Designing a minibinder against an XRE family transcriptional regulator

Target, an XRE family regulator from Opitutaceae (possibly one domain of it): MSTAEQIKTRRESLGLDPKKMAVSLAMNEPSYWDLEGHDDELSDVAEFSQAIHLSQLLGVRLLALLEENFDYVKSRRLSFQDLHEMILRKISDGELKKDELSWDIDEFLEAPTIGFEYPILFLKLISPEVGFDWREVVAKYEDSELGWPKLE

Starting binder, 63 residues: MTDREFKLHRIERLEGKVAQLKRFIEGVKKKAGDSERGKALIERIEKNIEKFENIIEEIKKQL

Co-folded model of the target and the binder:
Amino acid sequence: MSTAEQIKTRRESLGLDPKKMAVSLAMNEPSYWDLEGHDDELSDVAEFSQAIHLSQLLGVRLLALLEENFDYVKSRRLSFQDLHEMILRKISDGELKKDELSWDIDEFLEAPTIGFEYPILFLKLISPEVGFDWREVVAKYEDSELGWPKLE
Amino acid sequence: MTDREFKLHRIERLEGKVAQLKRFIEGVKKKAGDSERGKALIERIEKNIEKFENIIEEIKKQL
């Protein structure tokens, strides 16, 4: 079942109103309908915070909605803080050169929480450059037992 | 909202994402455009821009 179909089917099975979903996600109603209508909206267009919140409202893991395999038992979790420290350590060790990093890394290093405002696509784009698996970040924040991540 | 209005809204959102990705490329070119890492990143971003532009074009044909 595709990502958009899973979102719609799960919302309907829970009896949730699309207008209330949009309000809860801090998006306008047409943007919410796009999530149920198009398979690439969740990963490529929605803000990371909105994608995490959607998965929690639906009671399903975000990586499952994205149709990703992930070993939750053996794999690490990376917060944006952990990623920030990893990047700084790699620069200090000479594994990364700051002059060879994209501008988006500089912005992230100044304000790591900006990562919640970008789509998951952003993580996918930079992960080979930095050397992490973007799914490790998604897995950190999708844990429904811990509730919604703080947006500070 | 009409079907036409939904399509126009989606075009606007996708055009915003294309603009965001184009600004991203400008930053990479300024800082790392000559490096192999920078070139690889630019190529990945360009593939995503092309994907969104194709979607936008298909929606426009339906207006």

The binder lays two helices across a largely helical site. At one end, binder Arg10 and Arg13 face an acidic patch of target Asp34, Asp40 and Glu41. In the middle, binder Phe24, Leu41, Ile45 and Phe52 meet a nonpolar surface of target Leu121, Phe122 and Leu125. At the other end, binder Lys31 and Arg37 pair with target Asp106 and Glu100. Nothing here is measured: structures and binding effects alike are computational predictions. Each round edits the incumbent, the best design so far.

Round 1. R13I/F52W comes out behind the starting design in the prediction. Binder Arg13 hydrogen-bonds to target Ser31 and forms salt bridges with Asp34 and Glu41, none of which isoleucine can do. Tryptophan adds bulk against target Asp44 and Leu121. The variant has no reliable pose, so these explanations are inferred from the old contacts.

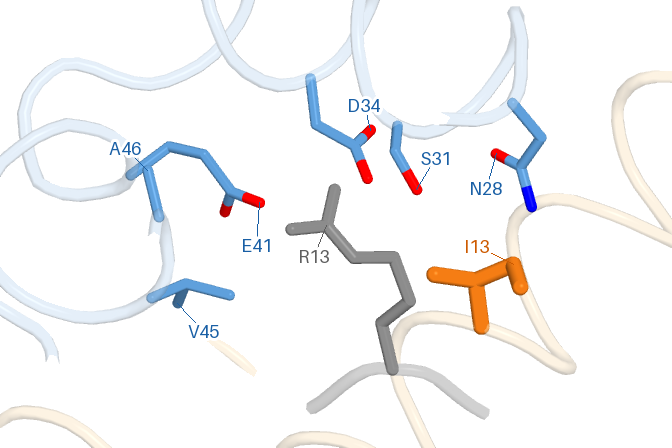
R13I near target Ser31, Asp34 and Glu41, overlaid on the incumbent's pose, with the old side chain gray, the new one orange and target residues blue. These views use one predicted model apiece and draw its polar contacts as dashes; some don't hold up in repeat predictions, and the text doesn't count them.

Round 2. F24R/K31M/K51S/F52L is expected to be a weaker binder, and its placement is uncertain. Arginine brings a charge to where binder Phe24 lies against target Trp103, Phe122 and Leu125. Replacing the two lysines also removes salt bridges to target Asp106 and Asp44, so there are several plausible costs.

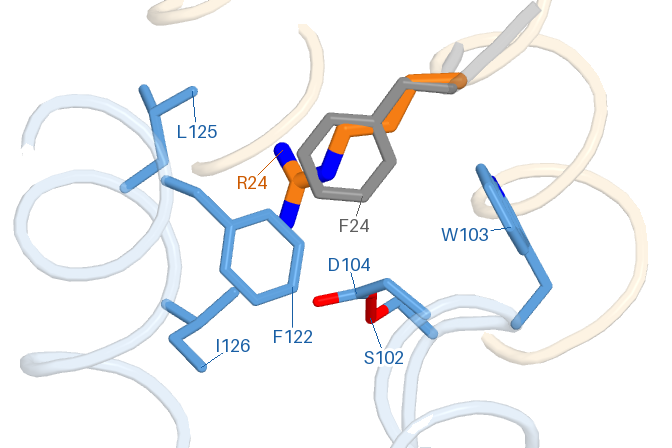
F24R overlaid on the incumbent's pose, with target Trp103, Phe122 and Leu125.

Round 3. For R23H/A32P/R37D, the predicted effect is negative, and no dependable pose emerges. Aspartate reverses the charge of binder Arg37 beside target Glu100 and Glu129, inviting repulsion. Proline may also distort the end of the first helix, while binder Arg23 only grazes target Trp103.

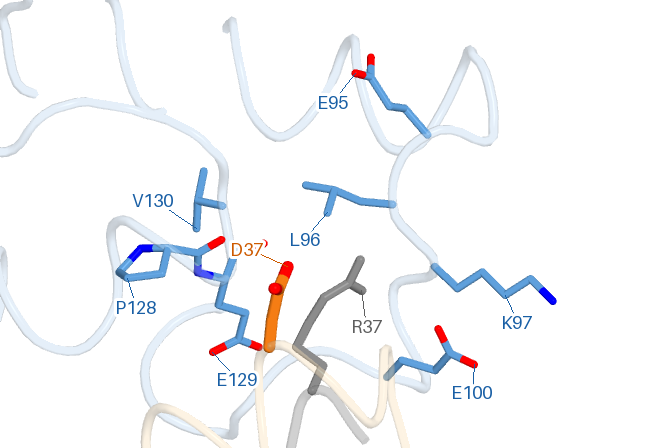
R37D overlaid on the incumbent's pose, with target Glu100 and Glu129.

Round 4. L21Y/F24L/V28F falls behind in the prediction. Leucine shrinks the broad contact of binder Phe24, while new rings replace Leu21, near target Leu125, and Val28, against target Ser102. Crowding is possible, but the model cannot place the variant well enough to tell.

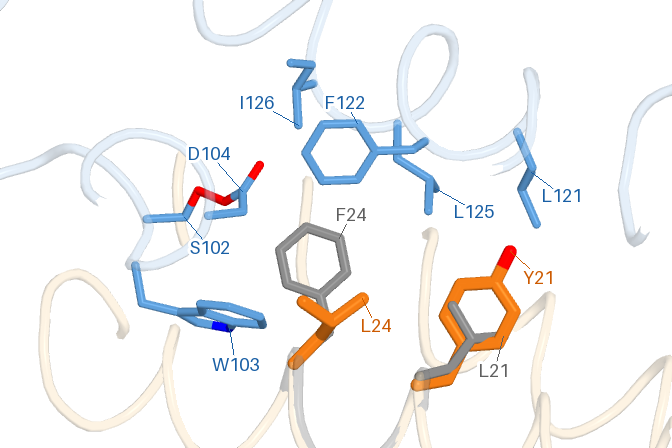
F24L and L21Y overlaid on the incumbent's pose, with target Trp103, Phe122 and Leu125.

Round 5. With F6Y/Q20K/R37H, weaker binding is expected, again without a settled pose. Histidine is short and mostly neutral, a poor substitute in the salt bridge to target Glu100. The other edits add a hydroxyl to the ring lying on target Pro30 and Trp33, and a charge near target Tyr118.

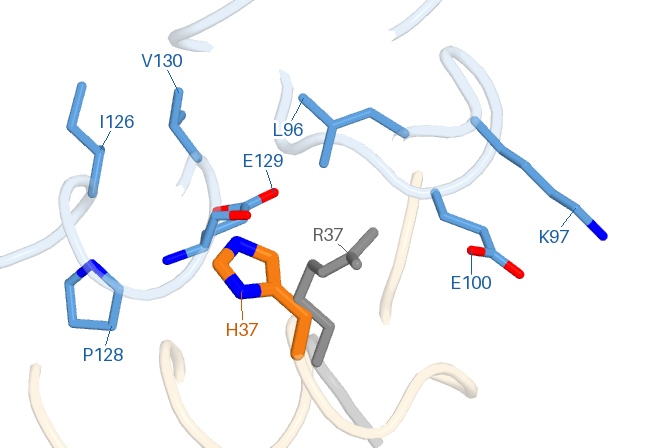
R37H overlaid on the incumbent's pose, with target Glu100 and Glu129.

Round 6. H9Y/R13F/R44N/F52N comes out behind in the prediction and has no clear placement. Rings replace both binder residues that hydrogen-bond to target Ser31, removing Arg13's charge as well. On the second helix, the short asparagines probably cannot reproduce binder Arg44's bond to the target Leu125 backbone or Phe52's cover of target Leu121.

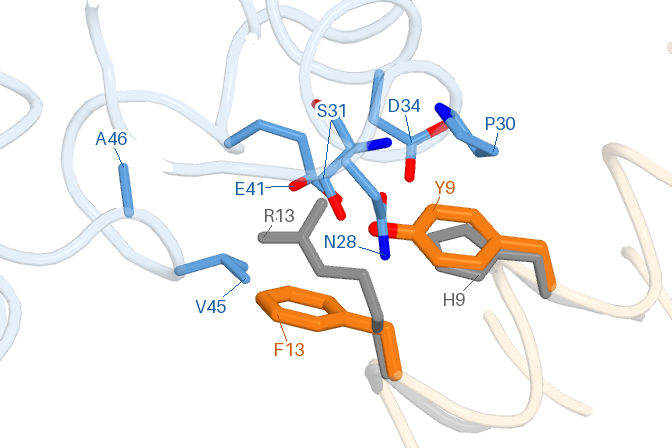
R13F and H9Y overlaid on the incumbent's pose, with target Pro30, Ser31, Asp34 and Glu41.

Round 7. F24A/R37L has a negative predicted effect, and the starting design remains the incumbent. No trustworthy pose is found, but alanine would leave much of target Phe122 and Leu125 uncovered, and leucine offers no charge to target Glu100.

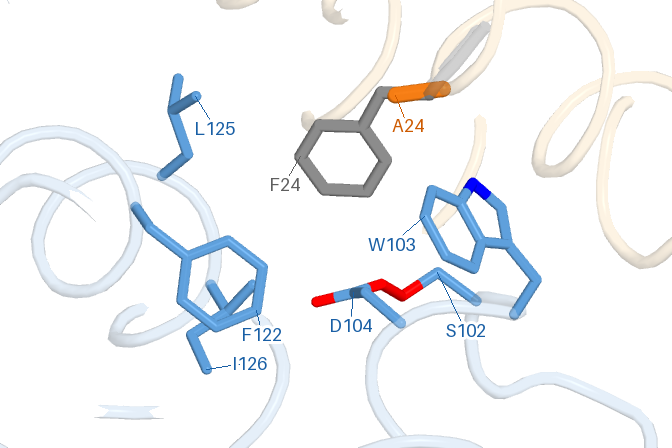
F24A overlaid on the incumbent's pose, with target Trp103, Phe122 and Leu125.

Round 8. K17I/V28T/K60R comes out far ahead in the prediction and becomes the incumbent. Binder Ile17 gives up lysine's hydrogen bond to the target Val45 backbone but still rests on that residue, plausibly a better match of nonpolar surfaces. Thr28 stays against target Ser102, and position 60 makes no lasting contact before or after. Binder Phe24 gains contact with target Ile126, while Lys31 leaves target Asp99. These modest shifts do not fully explain so large a gain.

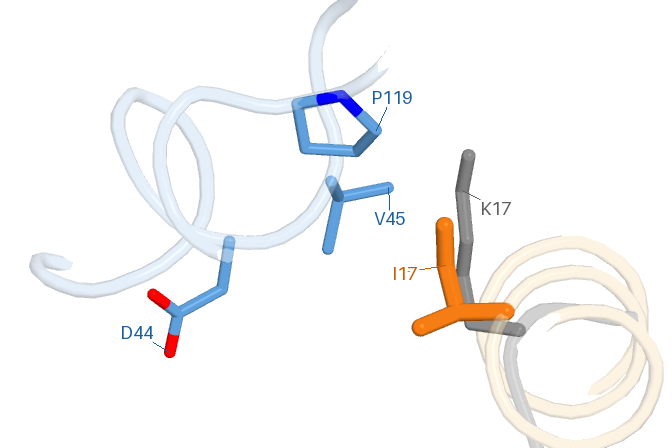
K17I with target Asp44, Val45 and Pro119.

Round 9. R10Y/K31A/R44Y/N48Q is expected to be a much weaker binder, with no credible pose. Three positive charges disappear together. Binder Arg10 bridges target Asp40 and Glu41 and hydrogen-bonds to His38, Lys31 pairs with target Asp106, and Arg44 reaches the target Leu125 backbone. Those losses could mask any effect of lengthening binder Asn48 beside target Leu121.

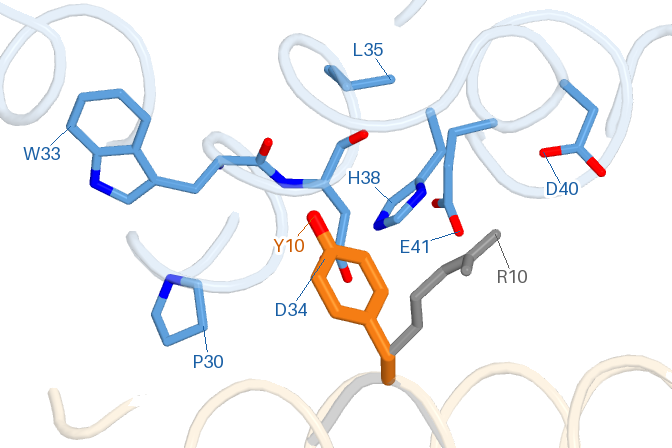
R10Y overlaid on the incumbent's pose, with target His38, Asp40 and Glu41.

Round 10. For F24M/N48Q, the predicted effect is strongly positive, and both edits are carried forward. Binder Met24 keeps target Phe122 and trades Leu125 and Ile126 for Asp104, while Gln48 stays on target Leu121. Binder Gln20 now meets target Phe122, and Lys31 gains hydrogen bonds to the backbone of target Lys98 and Leu101. Methionine, long and flexible, may let the helix settle in a way that the rigid ring, branched leucine, tiny alanine and charged arginine do not, though Gln48 may share the credit.

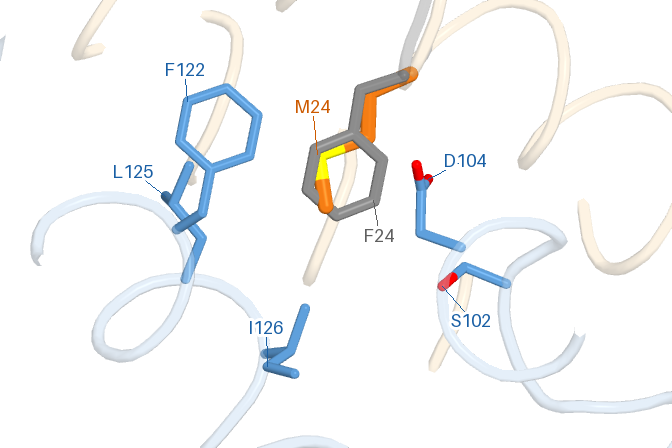
F24M with target Asp104, Phe122, Leu125 and Ile126.

Round 11. Q20E/R37K lands far behind the new incumbent in the prediction and lacks a reliable pose. Glutamate puts a negative charge against target Phe122, on an already acidic protein. Lysine keeps the charge of binder Arg37 but may not reach both target Glu100 and the Glu129 backbone. This round cannot separate the two effects.

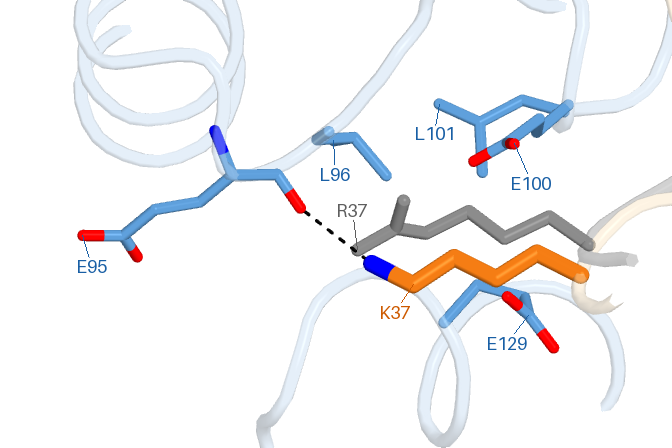
R37K with target Glu100 and Glu129.

Round 12. R13K/F52Y is expected to bind much more weakly, conservative as it looks. Binder Lys13 forms salt bridges with target Asp34 and Glu41 but lacks arginine's hydrogen bond to target Ser31, and binder His9 loses its bond to that serine too. Tyr52 gains a hydrogen bond to target Asp44 but leaves Leu121, and binder Lys31 no longer rests against target Leu101. The inference is that added polar contacts do not compensate for the lost Ser31 bonds and nonpolar cover.

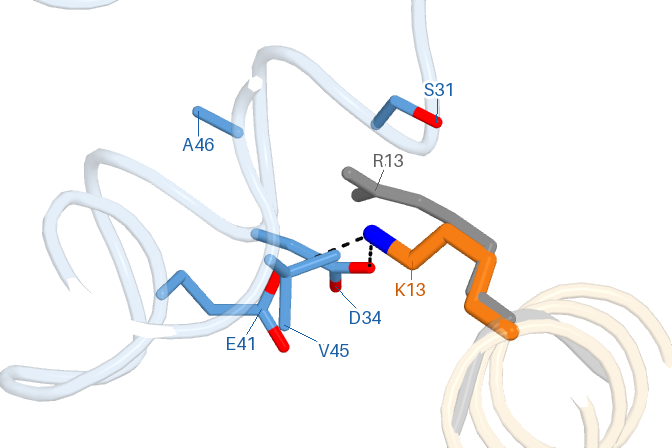
R13K with target Ser31, Asp34, Glu41 and Val45.

Round 13. R13Q/L14Y/I17T/R44Q has a strongly negative predicted effect and no settled placement. Glutamines shorten and neutralize the arginines serving target Ser31, Glu41 and the Leu125 backbone. Threonine makes the contact with target Val45 more polar, and tyrosine adds bulk where binder Leu14 only brushes the target.

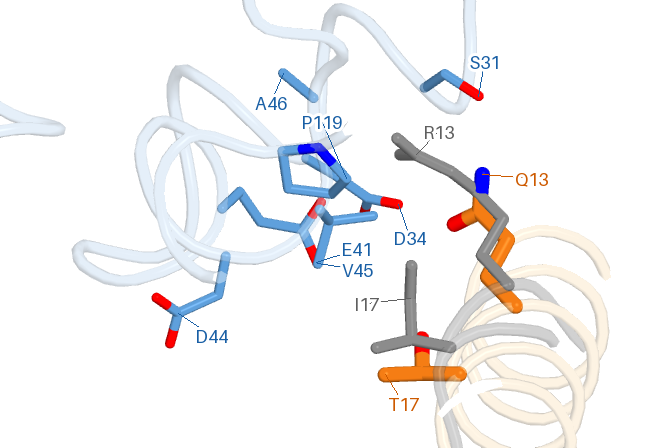
R13Q and I17T overlaid on the incumbent's pose, with target Ser31, Glu41 and Val45.

Round 14. R10N/K31S/R44M/I55M comes out far behind in the prediction, its pose unresolved. Asparagine cannot keep binder Arg10's salt bridges, and serine is probably too short for Lys31's bonds to target Asp106 and the Lys98 and Leu101 backbone. Methionine has length but cannot donate Arg44's hydrogen bond. Binder Ile55 is peripheral.

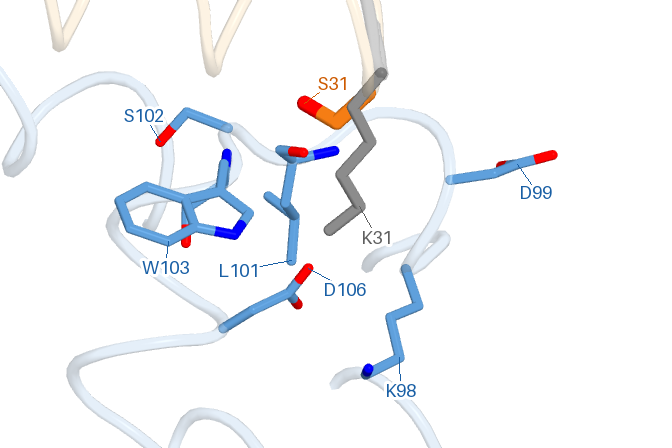
K31S overlaid on the incumbent's pose, with target Lys98, Leu101 and Asp106.

Round 15. From F6L/L41A/R44T, a much weaker binder is expected, and the model cannot position it with confidence. All three side chains shrink. That probably thins the cover over target Pro30 and Trp33, and withdraws two binder residues from target Leu125 along with the backbone hydrogen bond there.

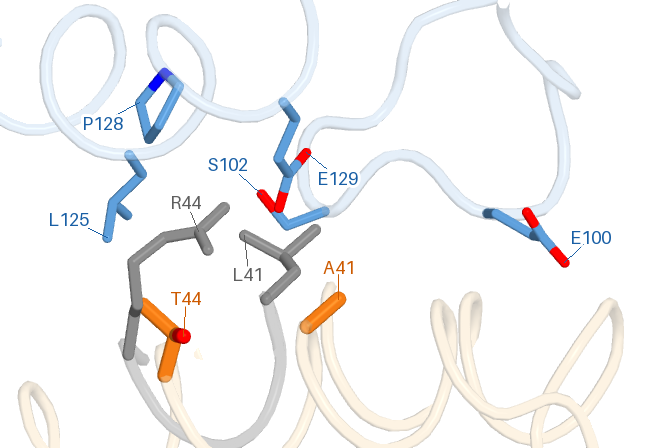
R44T and L41A with target Leu125, Pro128 and Glu129.

Round 16. R13Q/L41E/I45Y/Q48I trails far behind in the prediction, also without a dependable pose. Binder position 13 again loses its charge. Target Leu125 would face a carboxylate and a bulky ring in place of two aliphatic side chains, and isoleucine changes the shape presented to target Leu121.

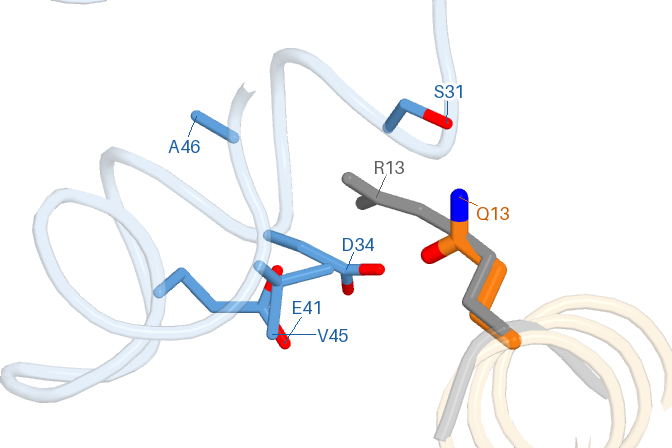
R13Q overlaid on the incumbent's pose, with target Ser31, Asp34 and Glu41.

Round 17. M1F/H9N/R37K/I45A comes out ahead in the prediction, and all four edits are kept. Binder Asn9 hydrogen-bonds to target Asn28 as well as Ser31, and Phe1 takes over methionine's contact with target Pro30. Lys37 loses the salt bridge to target Glu100 but keeps the bond to the Glu129 backbone, while binder Ser35 now bonds to the Glu100 backbone. Ala45 largely withdraws from target Leu125, which binder Met24 now reaches, and binder Leu41 gains target Ser102. Lys37 is evidently tolerated in this company, which points suspicion in round 11 toward Q20E.

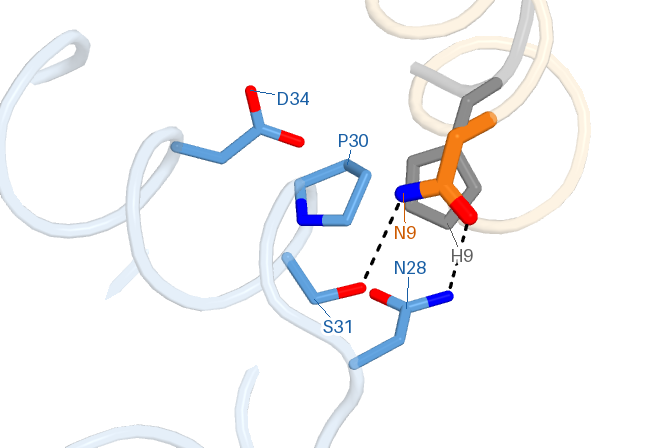
H9N with target Asn28, Pro30 and Ser31.

The best design overall combines rounds 8, 10 and 17: M1F/H9N/K17I/F24M/V28T/R37K/I45A/N48Q/K60R. It is expected to be a much stronger binder than the start, and its interface is modelled with confidence.

Final binder: FTDREFKLNRIERLEGIVAQLKRMIEGTKKKAGDSEKGKALIERAEKQIEKFENIIEEIRKQL

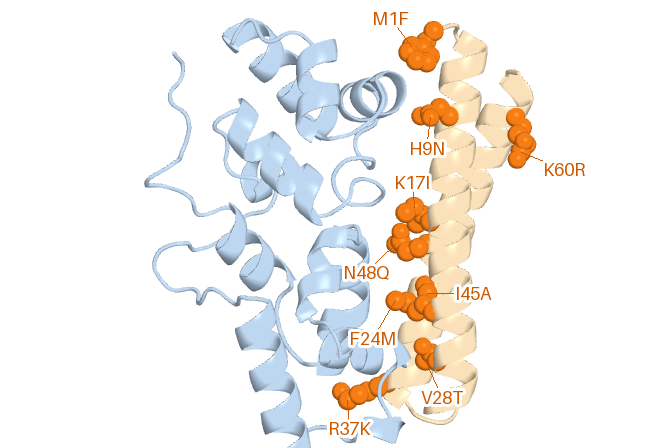
The final complex, with the target pale blue, the binder pale orange and side chains that differ from the start as orange spheres.

The predictions favor long, positive side chains at the polar ends of this site. Binder Arg10 and Arg13 serve target Ser31, Asp34, His38, Asp40 and Glu41, while binder Lys31 reaches target Asp106 and the nearby backbone. Binder Arg44 and Lys37 donate hydrogen bonds to the backbone of target Leu125 and Glu129, and a small amide at binder position 9 suits target Asn28 and Ser31. Every variant replacing Arg10, Arg13, Lys31 or Arg44 falls behind, even with lysine at 13.

For nonpolar contacts, the predictions favor fit over bulk: binder Phe6 on target Pro30 and Trp33, Ile17 on target Val45, Met24 and Leu41 over target Phe122 and Leu125, and Gln48 and Phe52 on target Leu121. Binder position 45 can be small. The predictions disfavor acidic residues at binder positions 20, 37 and 41, charge or severe truncation at 24, and new rings at 13, 21, 28 and 45. Every round changes several residues at once, so each of these preferences is an inference from combinations.